# Nanobody mutations against magnesium-dependent phosphatase-1

The target is magnesium-dependent phosphatase-1 from core chlorophytes.

Target sequence: MGTEGPAAAVPRIIAFDLDGTMWWPEMYMLTGGAPFRRDAQGAVYDSRGERVRLLHDTLEIFQQLAADPAFEDTEIAYVSRTEYPEWAVPCLKLFHVPVPDGGRSHYAHIADGARRPLTLHDMGRHSEIYPGSKLTHFRRIAKDSGVDFSDMLFFDNENWNCREVSQLGVVCVHTPRGMTNAVWREGLAKFAAARGGSAAAAVPAARGQAEGGGKGKRR

Starting nanobody, numbered sequentially along the chain: QVQLQESGGGLVQPGGSLRLSCAASGSISSILKMGWYRQAPGKQREQVATILIDGKTNYADSVKGRFTISRDNAKNTVYLQMNSLKPEDTAVYYCNAIFRTYSGQKGHSWGQGTQVTVSS

Backbone model:
């Protein structure tokens, strides 16, 4: 019973890149694009029959986010630079997140499972899906949510994005193969360590520390 | 800073042909995708034709069989051969490229557009 110990710090926002992080291929690689469809087995296809697949343990991770009491107050953000938001958003609506064990989803007020399945889209409290520097995406999330960057955890398969966003104080995890249970656990541990390492490091950095104008650090 | 320069637009009669060109310049390690989009007054921009780095192409249904996209990777240039032009093809045509810089970051850029007018 006491083996859980003091509760490890859990992020207020967990943000996920899409292409190459949660699913493959990247949207721009699809030759057909919209409209997308879901078949009887839950496979998602573009208009020319090219498949979009969730990577590795993505579904299991989102099932945890949906049902584990530790994440009851955690908000999910999708943060993507895709040039095809009109393809990415339908894909988010087509991937279902069935909650196992008859367990109660934190999202039951949106999708009760019996009438309407829970989707990745339903779980996204924040959706910042459009081209440009991810500094812009995160500044909008912080503004809309009031959550400090130091209370955010971000997964992205592109190391450049992780380096750029970490400048804001967001805890970033590079996921070169996408979301596995290993990088998921690593990210949660990294966030907890950053919160426990210093109260001064946990003090919200003024958002102005991230106001470098998005431009100057992309080299 | 990737710049795209379109050329080849103009006025043509129905049934005629035009060839558009779009040359990309700047700090580009690779061009992942190039394409043509068009926008008629009062309408949303629509995808016309695209070509991926591996040569795969896609065309809007309205232009299949009439338009051909090709690319010259050595020149970072994409072409759109437009045959059997119809008044419905009248629009500003924009080039778009998705690229990777030498630092590894992906980006995209749009050209300024070139007017195509198909008028009897």
């Amino acid at each position: 019973m006491g083996t859980e110990g003091p509760a490890a710090a859990v992020p207020r926002i967990i943000a996920f890149d899409l292409d190459g992080t949660m699913w493959w291929p990247e949207m721009y690689m699809l030759t057909g694009g919209a409209p997308f469809r879901r078949d009887a087995q839950g496979a998602v296809y573009d208009s020319r029959g090219e498949r979009v697949r969730l990577l590795h343990d993505t579904l299991e991770i989102f099932q945890q986010l949906a049902a584990d009491p530790a994440f009851e107050d955690t908000e999910i953000a999708y943060v993507s630079r895709t040039e095809y938001p009109e393809w990415a958003v339908p894909c988010l609506k087509l991937f279902h997140v069935p909650v196992p064990d008859g367990g109660r989803s934190h999202y039951a007020h949106i999708a009760d499972g019996a009438r309407r399945p829970l989707t990745l889209h339903d779980m996204g409290r924040h959706s910042e899906i459009y081209p440009g520097s991810k500094l812009t995406h995160f500044r909008r999330i912080a503004k809309d949510s009031g959550v400090d960057f130091s209370d955010m955890l971000f997964f992205d398969n592109e190391n450049w994005n992780c380096r750029e966003v970490s400048q804001l104080g967001v805890v970033c995890v590079h996921t070169p193969r996408g979301m596995t249970n290993a990088v998921w656990r690593e990210g949660l541990a990294k966030f907890a360590a950053a919160r426990g390492g210093s109260a001064a490091a946990a003090v919200p950095a003024a958002r102005g520390q991230a106001e470098g104008g998005g431009k100057g650090k992309r080299r | 800073q990737v710049q795209l320069q379109e050329s080849g637009g103009g006025l043509v009669q129905p049934g005629g042909s035009l060839r558009l060109s779009c040359a990309a310049s700047g700090s580009i390690s690779s061009i992942l995708k190039m394409g043509w989009y068009r926008q008629a007054p009062g309408k949303q921009r629509e995808q016309v034709a695209t070509i991926l780095i591996d040569g795969k192409t896609n065309y809007a249904d309205s232009v299949k069989g009439r338009f051909t996209i090709s690319r010259d990777n050595a020149k970072n240039t994409v072409y759109l051969q437009m045959n059997s032009l119809k008044p419905e093809d009248t629009a500003v045509y924009y080039c778009n490229a998705i690229f990777r810089t030498y630092s590894g970051q992906k980006g995209h850029s749009w050209g300024q557009g070139t007017q195509v007018t198909v008028s009897s």

All structures and outcomes here are computed from predicted binding interfaces, and none is measured.

1. Summed up briefly, the prediction for H108P is far worse than for the starting design, which remains the reference (the best design so far). H108, in the binder's CDR3, rests against target E83 and P131, whereas the proline variant cannot be placed reliably on the target. Proline restricts the backbone and removes its amide hydrogen, so it may distort the loop.

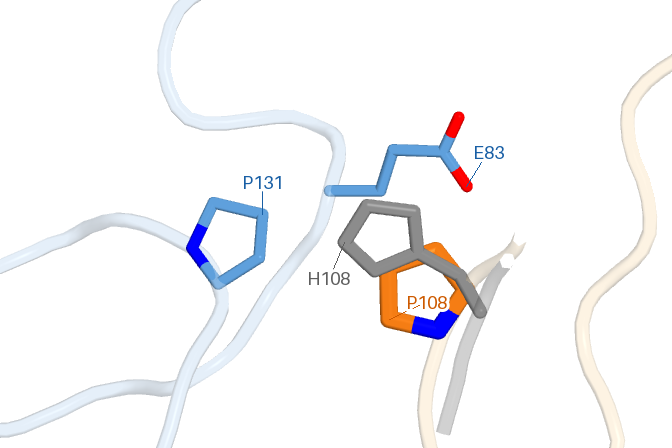
H108P beside target E83 and P131, with the old side chain in gray, the new one in orange and target residues in blue. Here and below, any dashes link polar atoms that lie close in one sampled model; the text goes by what most predictions agree on, which may be fewer bonds.

2. The verdict on G104R is a binder predicted to be about equivalent, so the reference is unchanged. G104 in CDR3 only grazes target E158, and the arginine finds no lasting partner. Although arginine can pair with glutamate, having one nearby does not produce a salt bridge here.

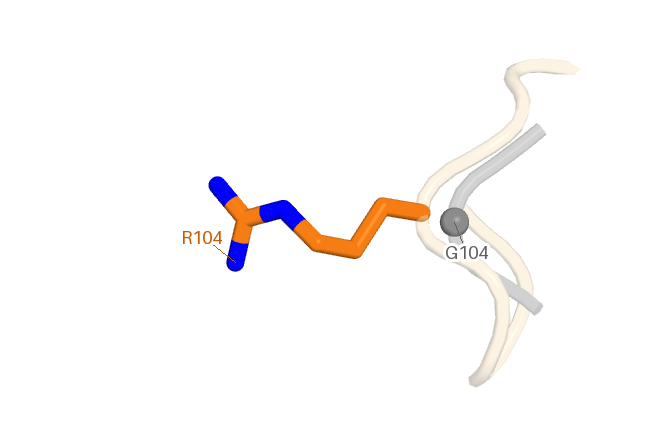
G104R, with no target residue near enough to be drawn.

3. One would expect N58Y/K106E to bind far more weakly than the reference, and both mutations are dropped. In the reference, CDR2 residue N58 lies against target T31 and hydrogen-bonds to its backbone and to target R48. K106 in CDR3 forms a salt bridge with target E26 and a backbone hydrogen bond to target R81. The variant has no dependable binding geometry. Placing a negative charge by E26 is a plausible cause, but the two mutations cannot be judged separately.

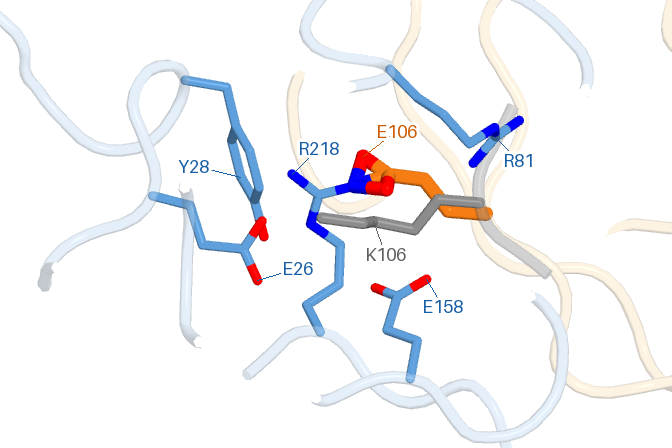
K106E among target E26, Y28, R81, E158 and R218.

4. Under K33Y/G107Q, predicted affinity moves downward, and the reference stands. K33 in CDR1 lies against target Y28 and hydrogen-bonds to its backbone and to target Y84. Tyrosine contacts both residues and keeps the Y84 bond, but loses the backbone bond. Binder position 107 merely shifts from brushing target E83 to brushing R81. Elsewhere, binder Q47 gains packing and a hydrogen bond with target Y84, and binder K106 meets target E158, while binder N58 and H108 lose target R48 and P131, respectively. The missing backbone bond may matter, though neither mutation is isolated.

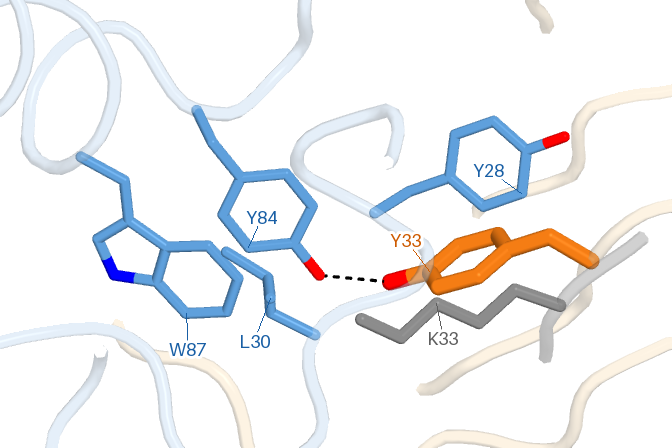
K33Y with target Y28, L30, Y84 and W87.

5. K33S is predicted to destabilize the complex severely and is not kept. The lysine spans target Y28 and Y84, and with serine no convincing complex emerges. Serine can form hydrogen bonds but is probably too short to reach the same partners. Together with the tyrosine variant, this suggests that the site suits a long, flexible side chain with a donor at its tip.

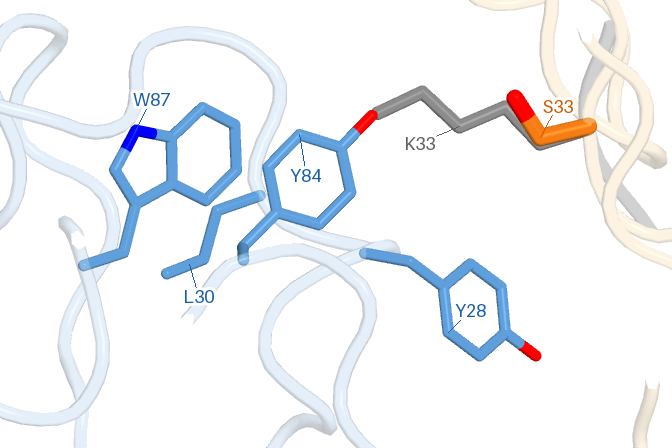
K33S laid onto the reference pose, with target Y28, L30, Y84 and W87.

6. R100L, within CDR3, disfavors binding in the prediction, so R100 stays. The arginine forms a salt bridge with target E158, while leucine makes no persistent contact with the target. Binder K106 picks up a bridge to E158, and binder L52 loses its packing against target Y28. The substitute bridge appears insufficient to make up for these losses.

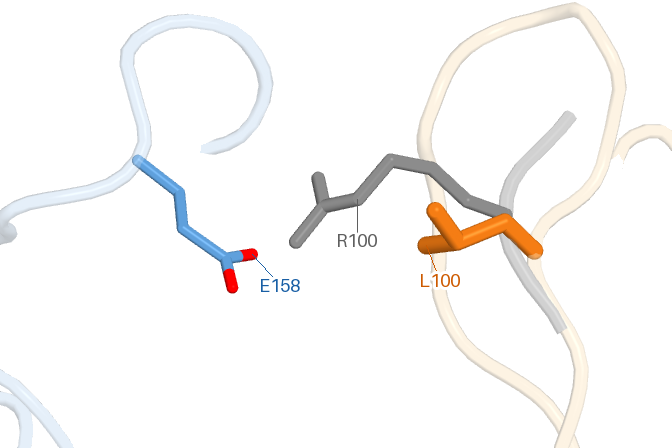
R100L near target E158.

7. In a word, the prediction for K56R is better, and this variant becomes the reference. K56 in CDR2 simply leans on target T31. Arginine instead hydrogen-bonds to the backbone of target M29 and forms a salt bridge with target E50. Since the charge is the same, the gain probably comes from the longer reach of arginine and its broad guanidinium group, which can engage several acceptors at once.

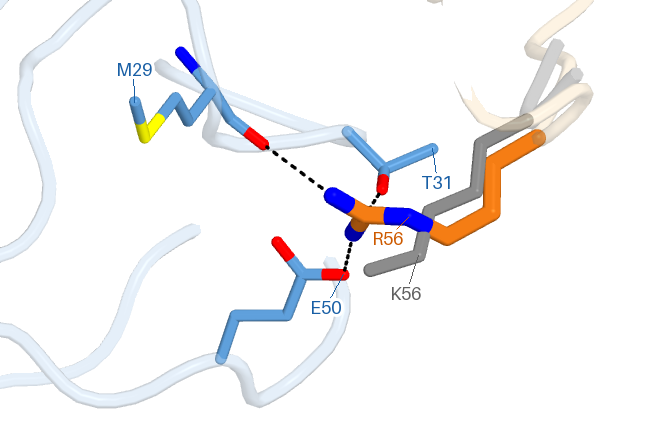
K56R with target M29, T31 and E50.

8. For H108A, the computed verdict is an improved binder, and the mutation joins K56R in the reference. Alanine keeps the histidine's contact with target E83 and gives up the one with target P131. The contacts alone do not explain the gain. A small side chain may sit more easily beside E83, provided it leaves the backbone free of the constraints that proline imposes.

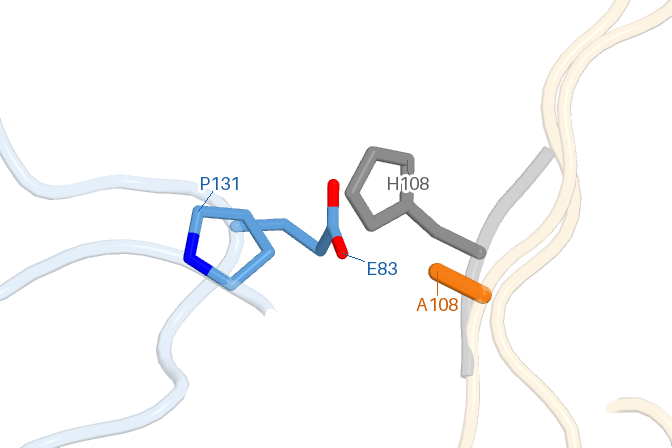
H108A beside target E83 and P131.

9. Compared with the reference, L32I is expected to bind much more weakly, and it is discarded. Both isomers sit against target Y28 from CDR1. In the variant, binder K106 also meets Y28, while binder I98 loses contact with target E83. Isoleucine branches closer to the backbone and may nudge the neighboring loop, but these modest shifts do not account for so large a drop.

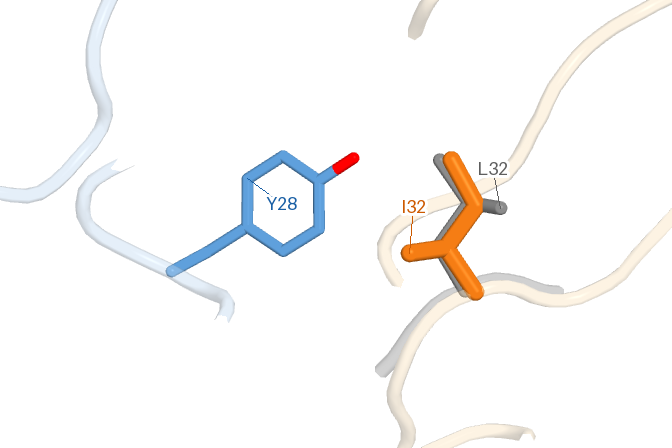
L32I next to target Y28.

10. With K33V/I98V, modelled affinity falls steeply, and the reference is retained. Binder K33 supplies hydrogen bonds to target Y84 and the Y28 backbone, and I98 in CDR3 fits against target Y28 and E83. The variant settles into no trustworthy pose. Both side chains are shortened around Y28, and valine cannot reproduce the lysine's bonds. That agrees with K33S, although the share due to I98V is unknown.

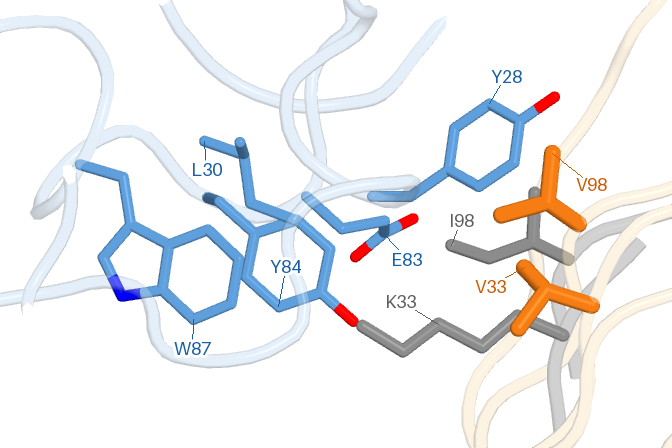
K33V/I98V with target Y28, L30, E83, Y84 and W87.

11. N58H leaves the predicted stability of the complex about unchanged and is not adopted. Histidine still lies against target T31 but lacks the asparagine's hydrogen bonds to the T31 backbone and to target R48. Those bonds therefore seem to add little overall, perhaps because water can satisfy the same groups.

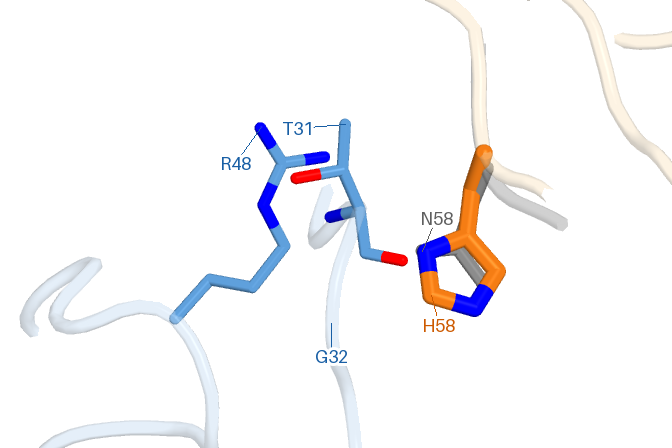
N58H with target T31, G32 and R48.

12. L52V/A108N is predicted to disfavor binding strongly, and neither mutation is carried forward. L52 in CDR2 nestles against target Y28 and M29, whereas the shorter valine only skims them and target T31. Asparagine at binder position 108 keeps the contact with target E83. Looser hydrophobic packing is a likely contributor, but enlarging residue 108 may also have a cost.

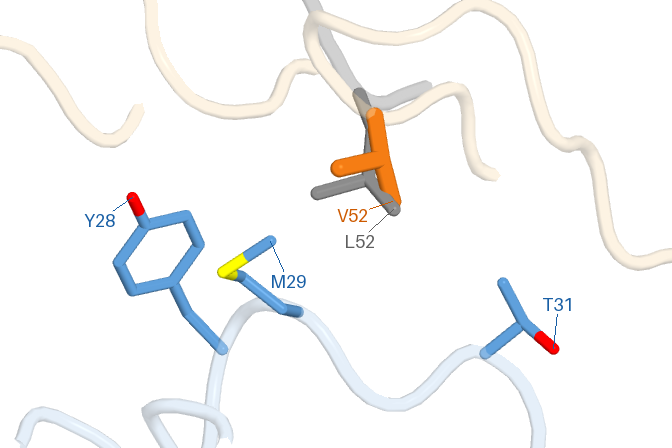
L52V with target Y28, M29 and T31.

13. Put briefly, R56Y is far worse in the prediction, and R56 stays. In the current reference, this arginine touches target T31 as well as bonding to the M29 backbone and pairing with E50. The tyrosine variant cannot be positioned with confidence. Tyrosine is neutral and more rigid than either arginine or lysine, which suggests that positive charge and flexible reach both matter here.

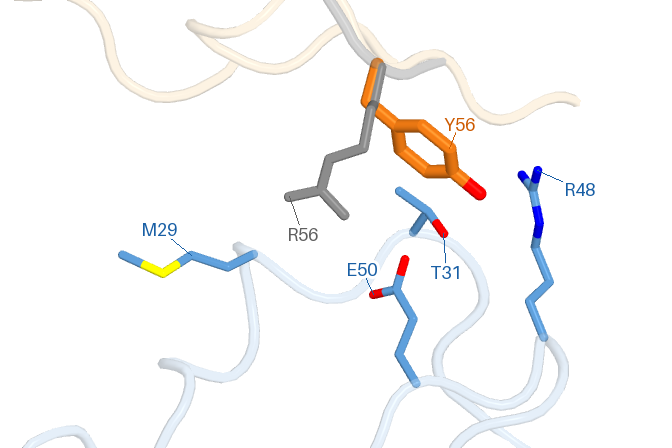
R56Y laid onto the reference pose, with target M29, T31, R48 and E50.

14. The predicted verdict on T57Q/N58G is an improved binder, and both mutations enter the reference. Binder T57 makes a backbone hydrogen bond to target R48, while Q57 has only fleeting contact with target T31 and R48. Binder G58 gives up the asparagine's hydrogen bonds and scarcely reaches T31. Direct contact thus diminishes and does not explain the gain. Glycine might let this stretch of CDR2 relax, but neither mutation can be credited alone.

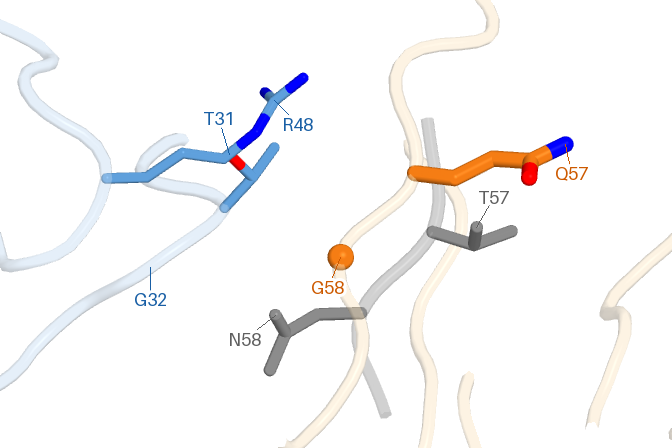
T57Q/N58G with target T31, G32 and R48.

15. One would expect L52P to hold the target far more weakly than the reference does, and it is dropped. Proline contacts target M29 and T31 but loses the leucine's contact with target Y28. Binder T50 comes against T31, and binder K33 loses its hydrogen bond to the Y28 backbone. As in the variant containing L52V, a shorter side chain seems to loosen the grip on Y28, and proline may also reshape the loop.

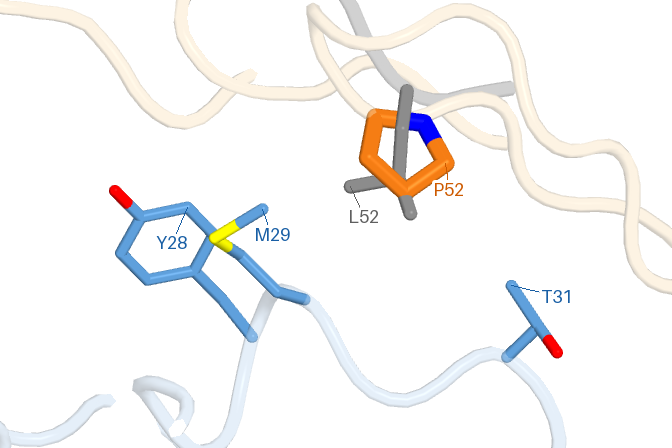
L52P with target Y28, M29 and T31.

The best design overall is variant 14, which carries K56R/T57Q/N58G/H108A. It is predicted to bind far better than the starting nanobody, and its interface is modelled with confidence.

Final sequence: QVQLQESGGGLVQPGGSLRLSCAASGSISSILKMGWYRQAPGKQREQVATILIDGRQGYADSVKGRFTISRDNAKNTVYLQMNSLKPEDTAVYYCNAIFRTYSGQKGASWGQGTQVTVSS

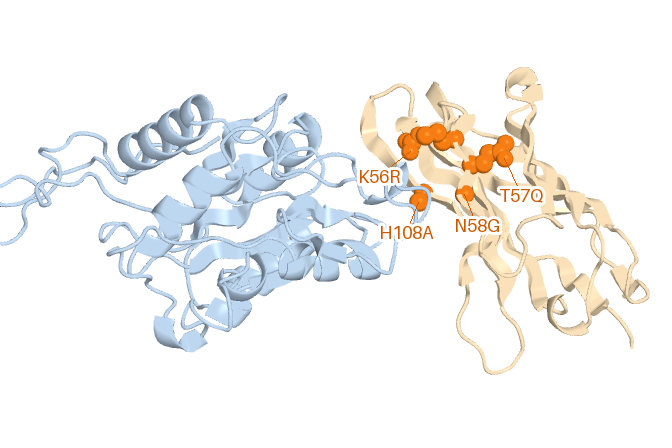
The final complex, with the target in pale blue, the binder in pale orange and the K56R/T57Q/N58G/H108A side chains as orange spheres.

The predictions favor a binder that surrounds target Y28 with the aliphatic side chains of L32, L52 and I98. They also favor lysine at binder position 33, which reaches the Y28 backbone and, like framework Y37, hydrogen-bonds to target Y84. Around this core, long basic side chains meet the target's glutamates: binder R56 pairs with E50, R100 with E158 and K106 with E26, and arginine is preferred to lysine at 56. The evidence for I98 and K106 comes only from their contacts and from double mutations. Binder S103 and Q105 lie against target W160 in the final model, but they, like Y37, are untested.

Elsewhere the predictions favor alanine at binder position 108 and the Q57/G58 pair, even though these give up contacts. They argue against proline at 52 or 108, shorter side chains at 33 or 52, and neutral replacements for the salt-bridging arginines. Near target Y28, even an exchange as mild as L32I can carry a large predicted cost.